# Shaping a minibinder against a HIT domain-containing protein

A phenylalanine sits in a loop of the target, a HIT domain-containing protein, with polar residues on one side and a largely hydrophobic stretch of helix on the other. This is part of the site considered here for a 66-residue minibinder. All structures and outcomes are computed predictions, not measurements, and real binding may differ.

Target sequence: MVYVENHGPSGCIFCEASASRQDEKALILYRSRSVFIQMNLYPYNPGHVMIAPYRHLDELQKLSADEQLDLIQEATRSMTILRELMNVDGFNLGMNQGKVAGAGVEHHLHLHVVPRWNGDTNFMPVIAETKVLPEALSATYRKLVSAFTTTL

Starting binder: GNYKLSSEEELEELAKKFSKKELRKIKAVLKKKLEQYEYNGIISDYDEYQYQEYKSFYKFLERYLQ

Co-folded model of the target and the binder:
């Protein structure tokens, strides 16, 4: 009889992605010692990534000090990489924790890293999107994963 | 820097710069953006502002394109 390993609750997209061993399909850009970096399939802006611990935890304070350090260091590294690759002007960093803060069905904490550019307000991003042929998801992934694996 | 929502007059002036075909494409992109915010949740004051702007323009276009 073959035992099936469980790495977190069934239906958790972060647990399933990190356990899958198929990084491109799961949109995983980088695996650090305690956290991984995933491309957001539904990005607010180009280059929107999420950084999540491997452990299925719902509160930031449940992370060990070493896990918290890894999370912040990978957030810093992500911003450096994205700034160089995409000429990003600034970033919003954020995490929703708890049901009141909008942590919906996903009870696996994750830090959003959202690139920002001067002039990306109002309707300019929407109008621009109607006029530009979309890049294939796989091509975007390959650009990002290359940058994330070659930058230390 | 305070974020200020567009007035109905400003939305109408913007809409007049596009054909109805172009506005239907804009409306579709707005719907996609709204769904992305609803899926991920609001994480900053800027995201709340953009969500409200996109929602307002989407509702305006629903009326404008009838």
């Amino acid at each position: 009889m073959v035992y099936v390993e469980n790495h977190g609750p069934s239906g958790c997209i972060f647990c399933e992605a990190s356990a899958s061993r198929q990084d491109e399909k799961a949109l995983i850009l980088y695996r650090s010692r305690s956290v991984f970096i995933q491309m957001n399939l539904y990005p607010y802006n180009p280059g929107h990534v999420m950084i999540a611990p491997y452990r299925h935890l719902d509160e930031l304070q449940k992370l060990s000090a070493d896990e918290q350090l890894d999370l912040i260091q990978e957030a810093t590294r992500s911003m450096t990489i994205l700034r160089e690759l995409m000429n990003v002007d600034g970033f919003n960093l954020g995490m929703n924790q708890g049901k009141v803060a909008g942590a919906g069905v996903e009870h696996h904490l994750h830090l959003h890293v959202v690139p920002r550019w001067n002039g990306d307000t109002n309707f300019m991003p929407v109008i621009a999107e109607t006029k530009v042929l979309p890049e294939a998801l796989s091509a975007t992934y390959r650009k990002l994963v290359s940058a994330f694996t070659t930058t230390l | 820097g305070n974020y200020k929502l567009s007035s109905e007059e400003e939305l109408e002036e913007l809409a007049k710069k596009f054909s109805k075909k172009e506005l239907r494409k804009i409306k579709a992109v707005l719907k996609k953006k709204l769904e992305q915010y609803e899926y991920n949740g609001i994480i900053s004051d800027y995201d709340e502002y953009q969500y409200q702007e996109y929602k307002s323009f989407y509702k305006f276009l629903e009326r404008y394109l009838q």

Each round mutates the current lead, the best design so far. Residues belong to the binder unless marked as the target's.

## The helical faces of the binder

Round 1 changes L to Y at position 14, in helix 1, and K to E at position 32, in helix 2. The starting design has no reliable placement on the target, so neither residue has assignable contacts. In this variant, predicted recognition of the target is poorer. It also lacks a reliable placement, leaving the decline unexplained, and the start remains the current lead.

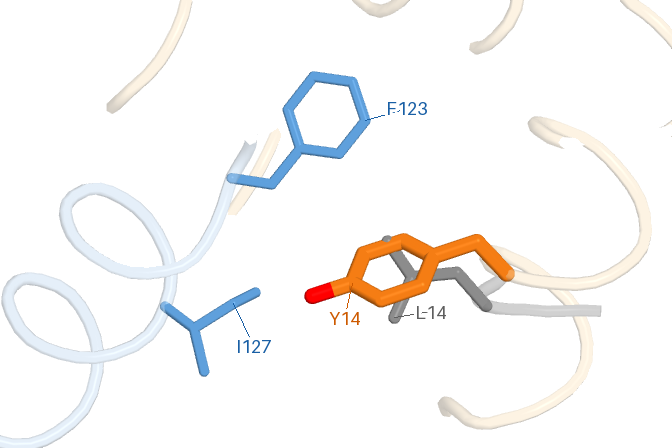
L to Y at position 14 near target F123 and I127, with the old side chain gray, the new one orange and target residues blue. Throughout, dashed lines are the polar contacts of just the one model drawn; the description keeps to bonds found in a majority of the models.

Round 2 changes K to R at position 33, in helix 2, and E to N at position 53, in helix 3, again with no earlier contacts to consult. Introducing the pair raises predicted affinity, and both are carried forward. R33 forms a salt bridge with target E129 and a hydrogen bond to the backbone of target Y44, while N53 rests against target F123. Arginine's branched tip may help by linking two parts of the site, although either mutation could be responsible.

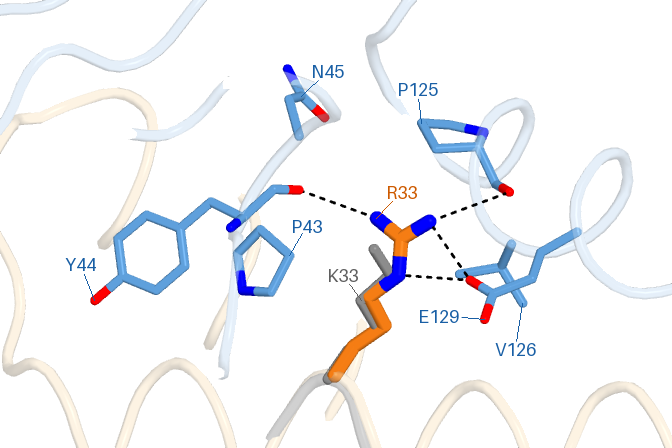
K to R at position 33, with target Y44, P125, V126 and E129.

## Contacts along the target's loops

Round 3 changes Y to Q at position 39 and N to K at position 40, both in helix 2. Y39 lies against target Y42. Binder N40 hydrogen-bonds to target N40 and the backbone of target Y42, and touches target Y44 and H112. The result is a large decline in predicted binding, and the pair is dropped. The variant no longer docks convincingly, perhaps because a long, charged lysine cannot reproduce asparagine's close hydrogen bonds.

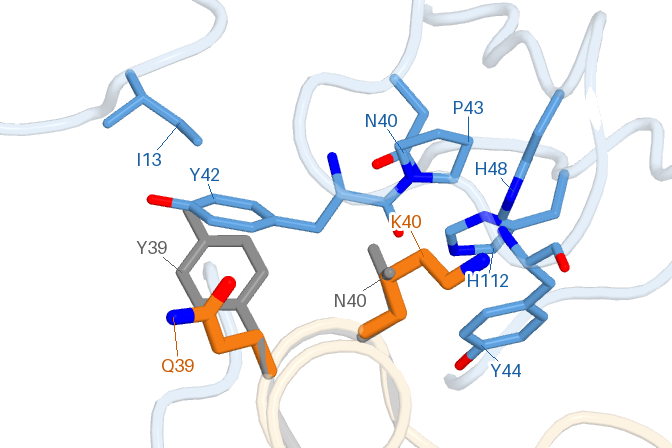
N to K at position 40 and Y to Q at position 39, overlaid on the earlier pose beside target N40, Y42, Y44 and H112.

Round 4 changes Y to F at position 39, next to target Y42, and Y to S at position 46, in helix 3. Y46 contacts target R116 and T121 and hydrogen-bonds to the backbone of target D120. In this variant, the modelled interaction is weakened, so the current lead stands. No dependable binding mode emerges, and the cause could be the lost hydroxyl at 39, the lost ring at 46, or both.

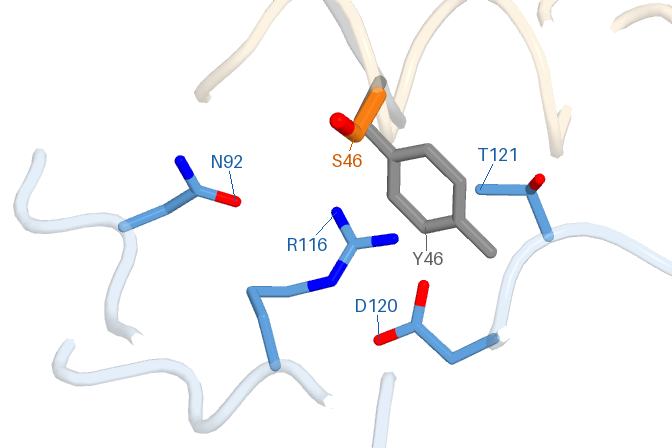
Y to S at position 46, with target R116, D120 and T121.

Round 5 changes F to Y at position 18, a loop residue touching target I127, and Q to R at position 36, where helix 2 meets target Y42 and Y44. The interface is predicted to be more stable, and the variant becomes the current lead. Y18 keeps the same partner. R36 retains both tyrosine contacts and adds packing and a backbone hydrogen bond with target P43. Its longer reach may explain the gain, even though R33 loses its bond to target Y44.

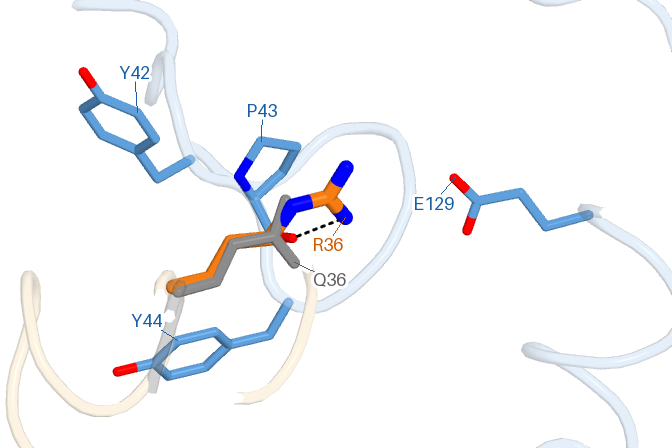
Q to R at position 36, with target Y42, P43 and Y44.

Round 6 changes L to R at position 11, where helix 1 meets target F123, and R to V at position 36, which spans target Y42, P43 and Y44. This binder is expected to bind far more loosely and is set aside. R11 finds no lasting partner, V36 does not reach target P43, and the bond between binder N40 and target N40 disappears. Adding charge at a hydrophobic contact and shortening position 36 may both contribute.

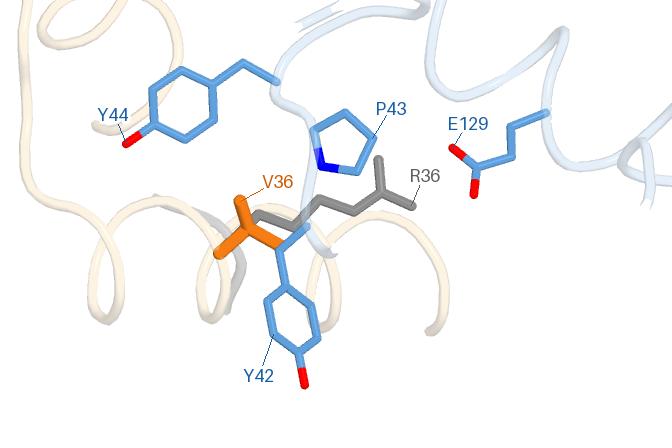
R to V at position 36, with target Y42, P43 and Y44.

## The target helix and neighboring loops

Round 7 changes L to M at position 11, beside target F123, and V to T at position 29, where helix 2 lies along target V126, E129 and T130. Predicted recognition is better, and both mutations are kept. M11 preserves the aromatic contact, while T29 hydrogen-bonds to target T130, plausibly a benefit of adding a hydroxyl to a valine-like shape. Nearby, I26 now touches target T130 and R33 regains its backbone bond, though K32 loses a salt bridge to target E129.

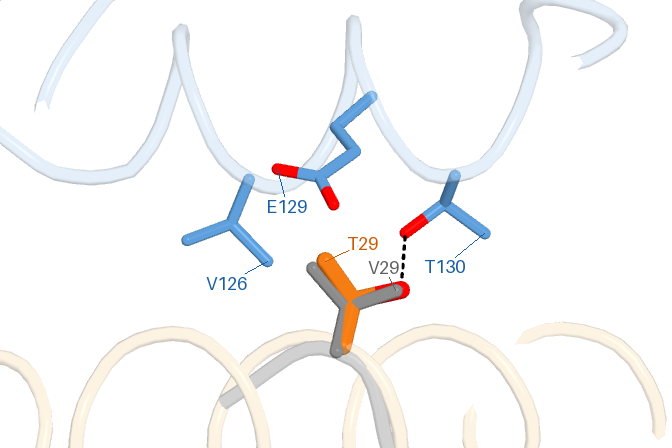
V to T at position 29, with target V126, E129 and T130.

Round 8 changes N to Y at position 40, the hydrogen-bonding partner of target N40 and Y42, and Y to S at position 49. In helix 3, Y49 leans on target T121 and bonds to both the side chain and backbone of target N122. Introducing these mutations sharply lowers predicted affinity, and neither is kept. Y40 reaches target I13, F14, M50 and V105 but lacks asparagine's hydrogen bonds, and S49 makes no persistent contact. The added packing apparently cannot replace what is lost.

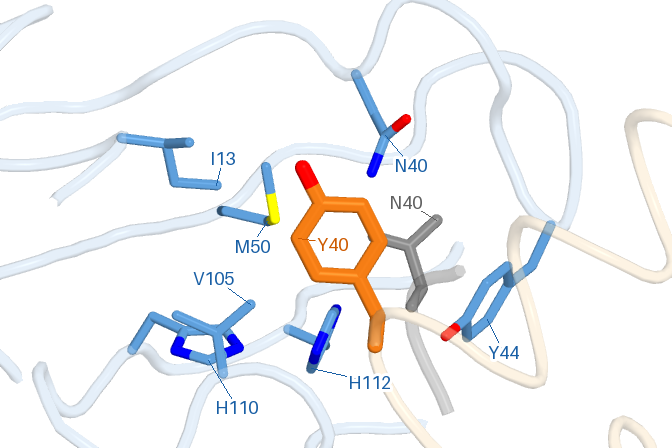
N to Y at position 40, with target I13, N40, M50, V105 and H112.

Round 9 changes R to F at position 33, which links target Y44, P125 and E129, and Y to E at position 46, which engages target R116 and D120. What follows is a steep decline in predicted binding, so the current lead stays. F33 lies along the target helix without arginine's salt bridge or hydrogen bond, and E46 loses the bond to the backbone of target D120. These losses probably outweigh a new salt bridge between D47 and target R116.

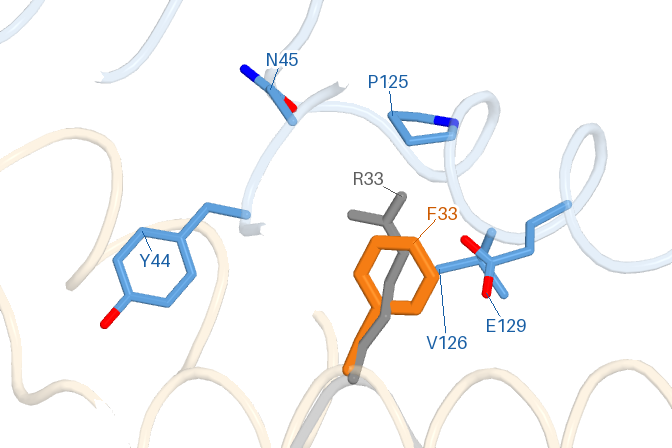
R to F at position 33, with target Y44, P125, V126 and E129.

## Around target F123

Round 10 changes S to P at position 6, in a loop, and N to Q at position 53. Both original residues touch target F123. The modelled interaction is greatly weakened, and the pair is discarded. Both replacements keep that contact, and Q53 even bonds to the backbone of target T121. However, M11 leaves target F123, and Y49 and Q50 lose their bonds to the backbone of target N122. A rigid proline or a longer amide may displace its neighbors.

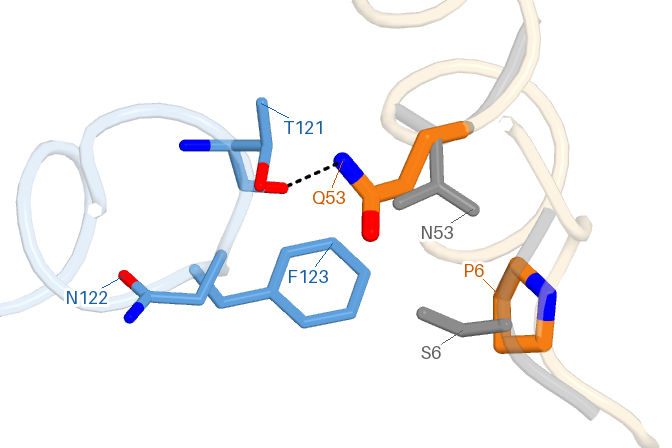
N to Q at position 53 and S to P at position 6, with target T121, N122 and F123.

Round 11 changes S to T at position 6, against target F123, and K to D at position 32, which by now has no regular partner. The computed interface is more stable, and both mutations join the current lead. T6 keeps its packing and adds a hydrogen bond to target N122, a plausible source of the gain. D32 sits near the like-charged target E129, so its contacts suggest no benefit.

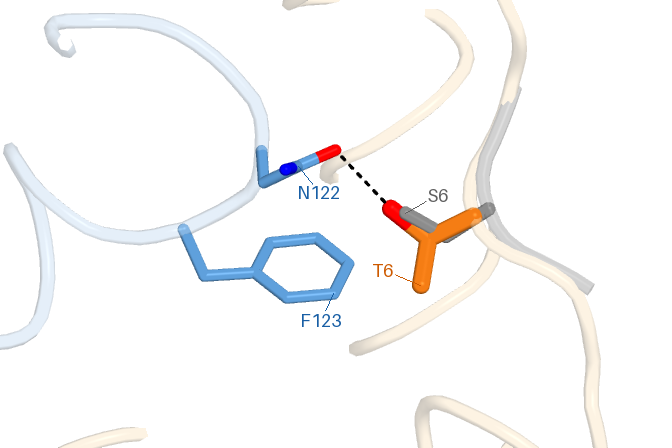
S to T at position 6, with target N122 and F123.

## The turn between helices 2 and 3

Round 12 changes Y to F at position 37, in helix 2, and D to M at position 47, in helix 3. Both residues contact target Y44. Predicted recognition is much poorer, and the variant is dropped. Both contacts survive and M47 also reaches target N92 and V114, but R36 leaves target Y44, and Y3 and T6 lose hydrogen bonds to target R116 and N122, respectively. Removing the two polar groups may shift how the binder sits.

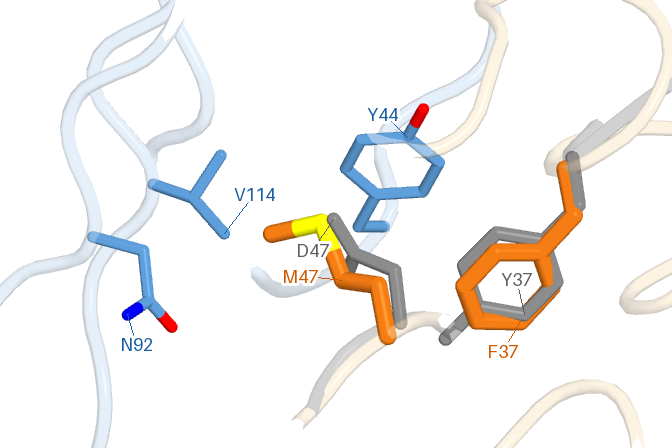
D to M at position 47 and Y to F at position 37, with target Y44, N92 and V114.

Round 13 changes M to E at position 11, against target F123, and I to F at position 42, a loop residue whose backbone bonds to target N96. Introducing them greatly lowers expected affinity, leaving the current lead in place. F42 keeps the backbone bond, but E11 disengages, and the Y3 and T6 hydrogen bonds are lost. As with arginine earlier, charge at position 11 seems ill suited to the target's aromatic ring.

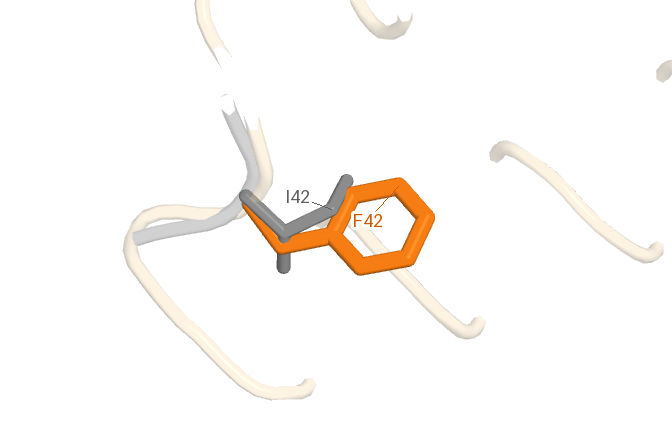
I to F at position 42, with no target residue near enough to be drawn.

## Along the target helix

Round 14 changes Y to Q at position 18, on target I127, and Y to I at position 37, on target Y44. The outcome is a large fall in predicted binding, and neither is retained. I37 keeps its partner, but Q18 only grazes target K131, and T29 and Q50 lose hydrogen bonds to the target. An aromatic ring at one or both positions probably helps seat the binder.

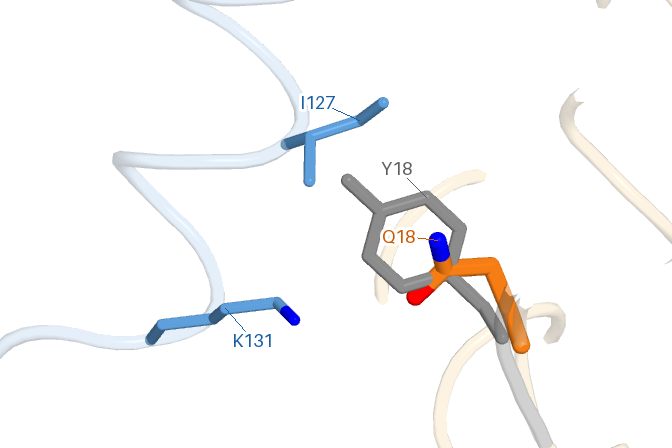
Y to Q at position 18, with target I127 and K131.

Round 15 changes Y to F at position 18, on target I127, and I to V at position 26, where helix 2 touches target T130. The modelled interaction is weakened, so the current lead holds. Both contacts remain and F18 adds target K131, while R36 loses its packing with target P43. These small differences do not clearly explain the result.

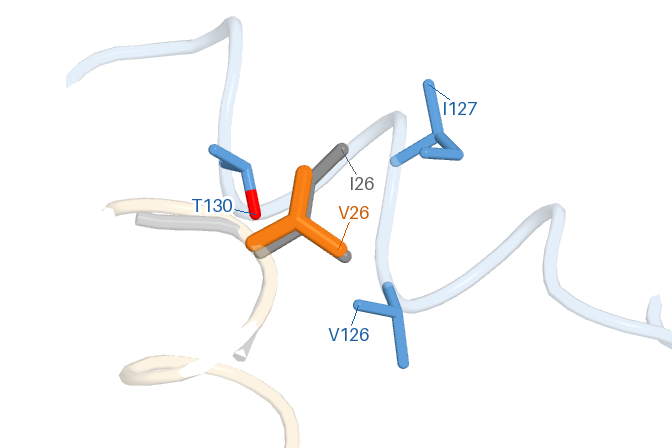
I to V at position 26, with target V126, I127 and T130.

Round 16 changes R to I at position 33, the link among target Y44, P125 and E129, and Y to F at position 39, on target Y42. The interface is predicted to be far less stable, and the pair is rejected. F39 keeps its contact, but I33 touches only target V126. As in round 9, losing arginine's polar contacts is a likely cost, though neither round isolates it.

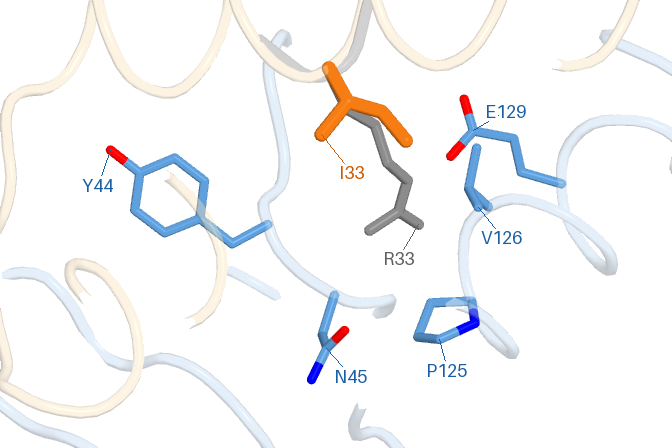
R to I at position 33, with target Y44, P125, V126 and E129.

## The whole interface

The best design comes from round 11. It combines the mutations of rounds 2, 5, 7 and 11, has a confidently modelled interface, and is predicted to bind far better than the start.

Final binder: GNYKLTSEEEMEELAKKYSKKELRKIKATLKDRLERYEYNGIISDYDEYQYQNYKSFYKFLERYLQ

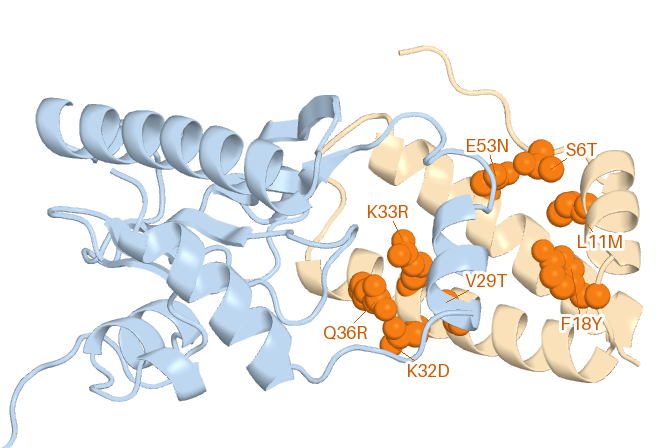
The final complex, with the target pale blue, the binder pale orange and side chains that differ from the start as orange spheres.

Because mutations come in pairs, preferences at single positions remain inferences. Along helix 2, the predictions favor arginines at 33 and 36, reaching both target E129 and the backbone of the target's Y42 to Y44 loop. They also favor compact hydrogen-bonding side chains, threonine at 29 and asparagine at 40. Around target F123, they favor threonine at 6, asparagine at 53 and a nonpolar residue such as methionine at 11, alongside the packing of L14, Y54 and F57.

The predictions also favor keeping the tyrosines at 18, 37, 39, 46 and 49. They disfavor charge at 11, hydrophobic replacements for the two arginines, bulky residues at 40, and extra packing gained at the expense of existing hydrogen bonds.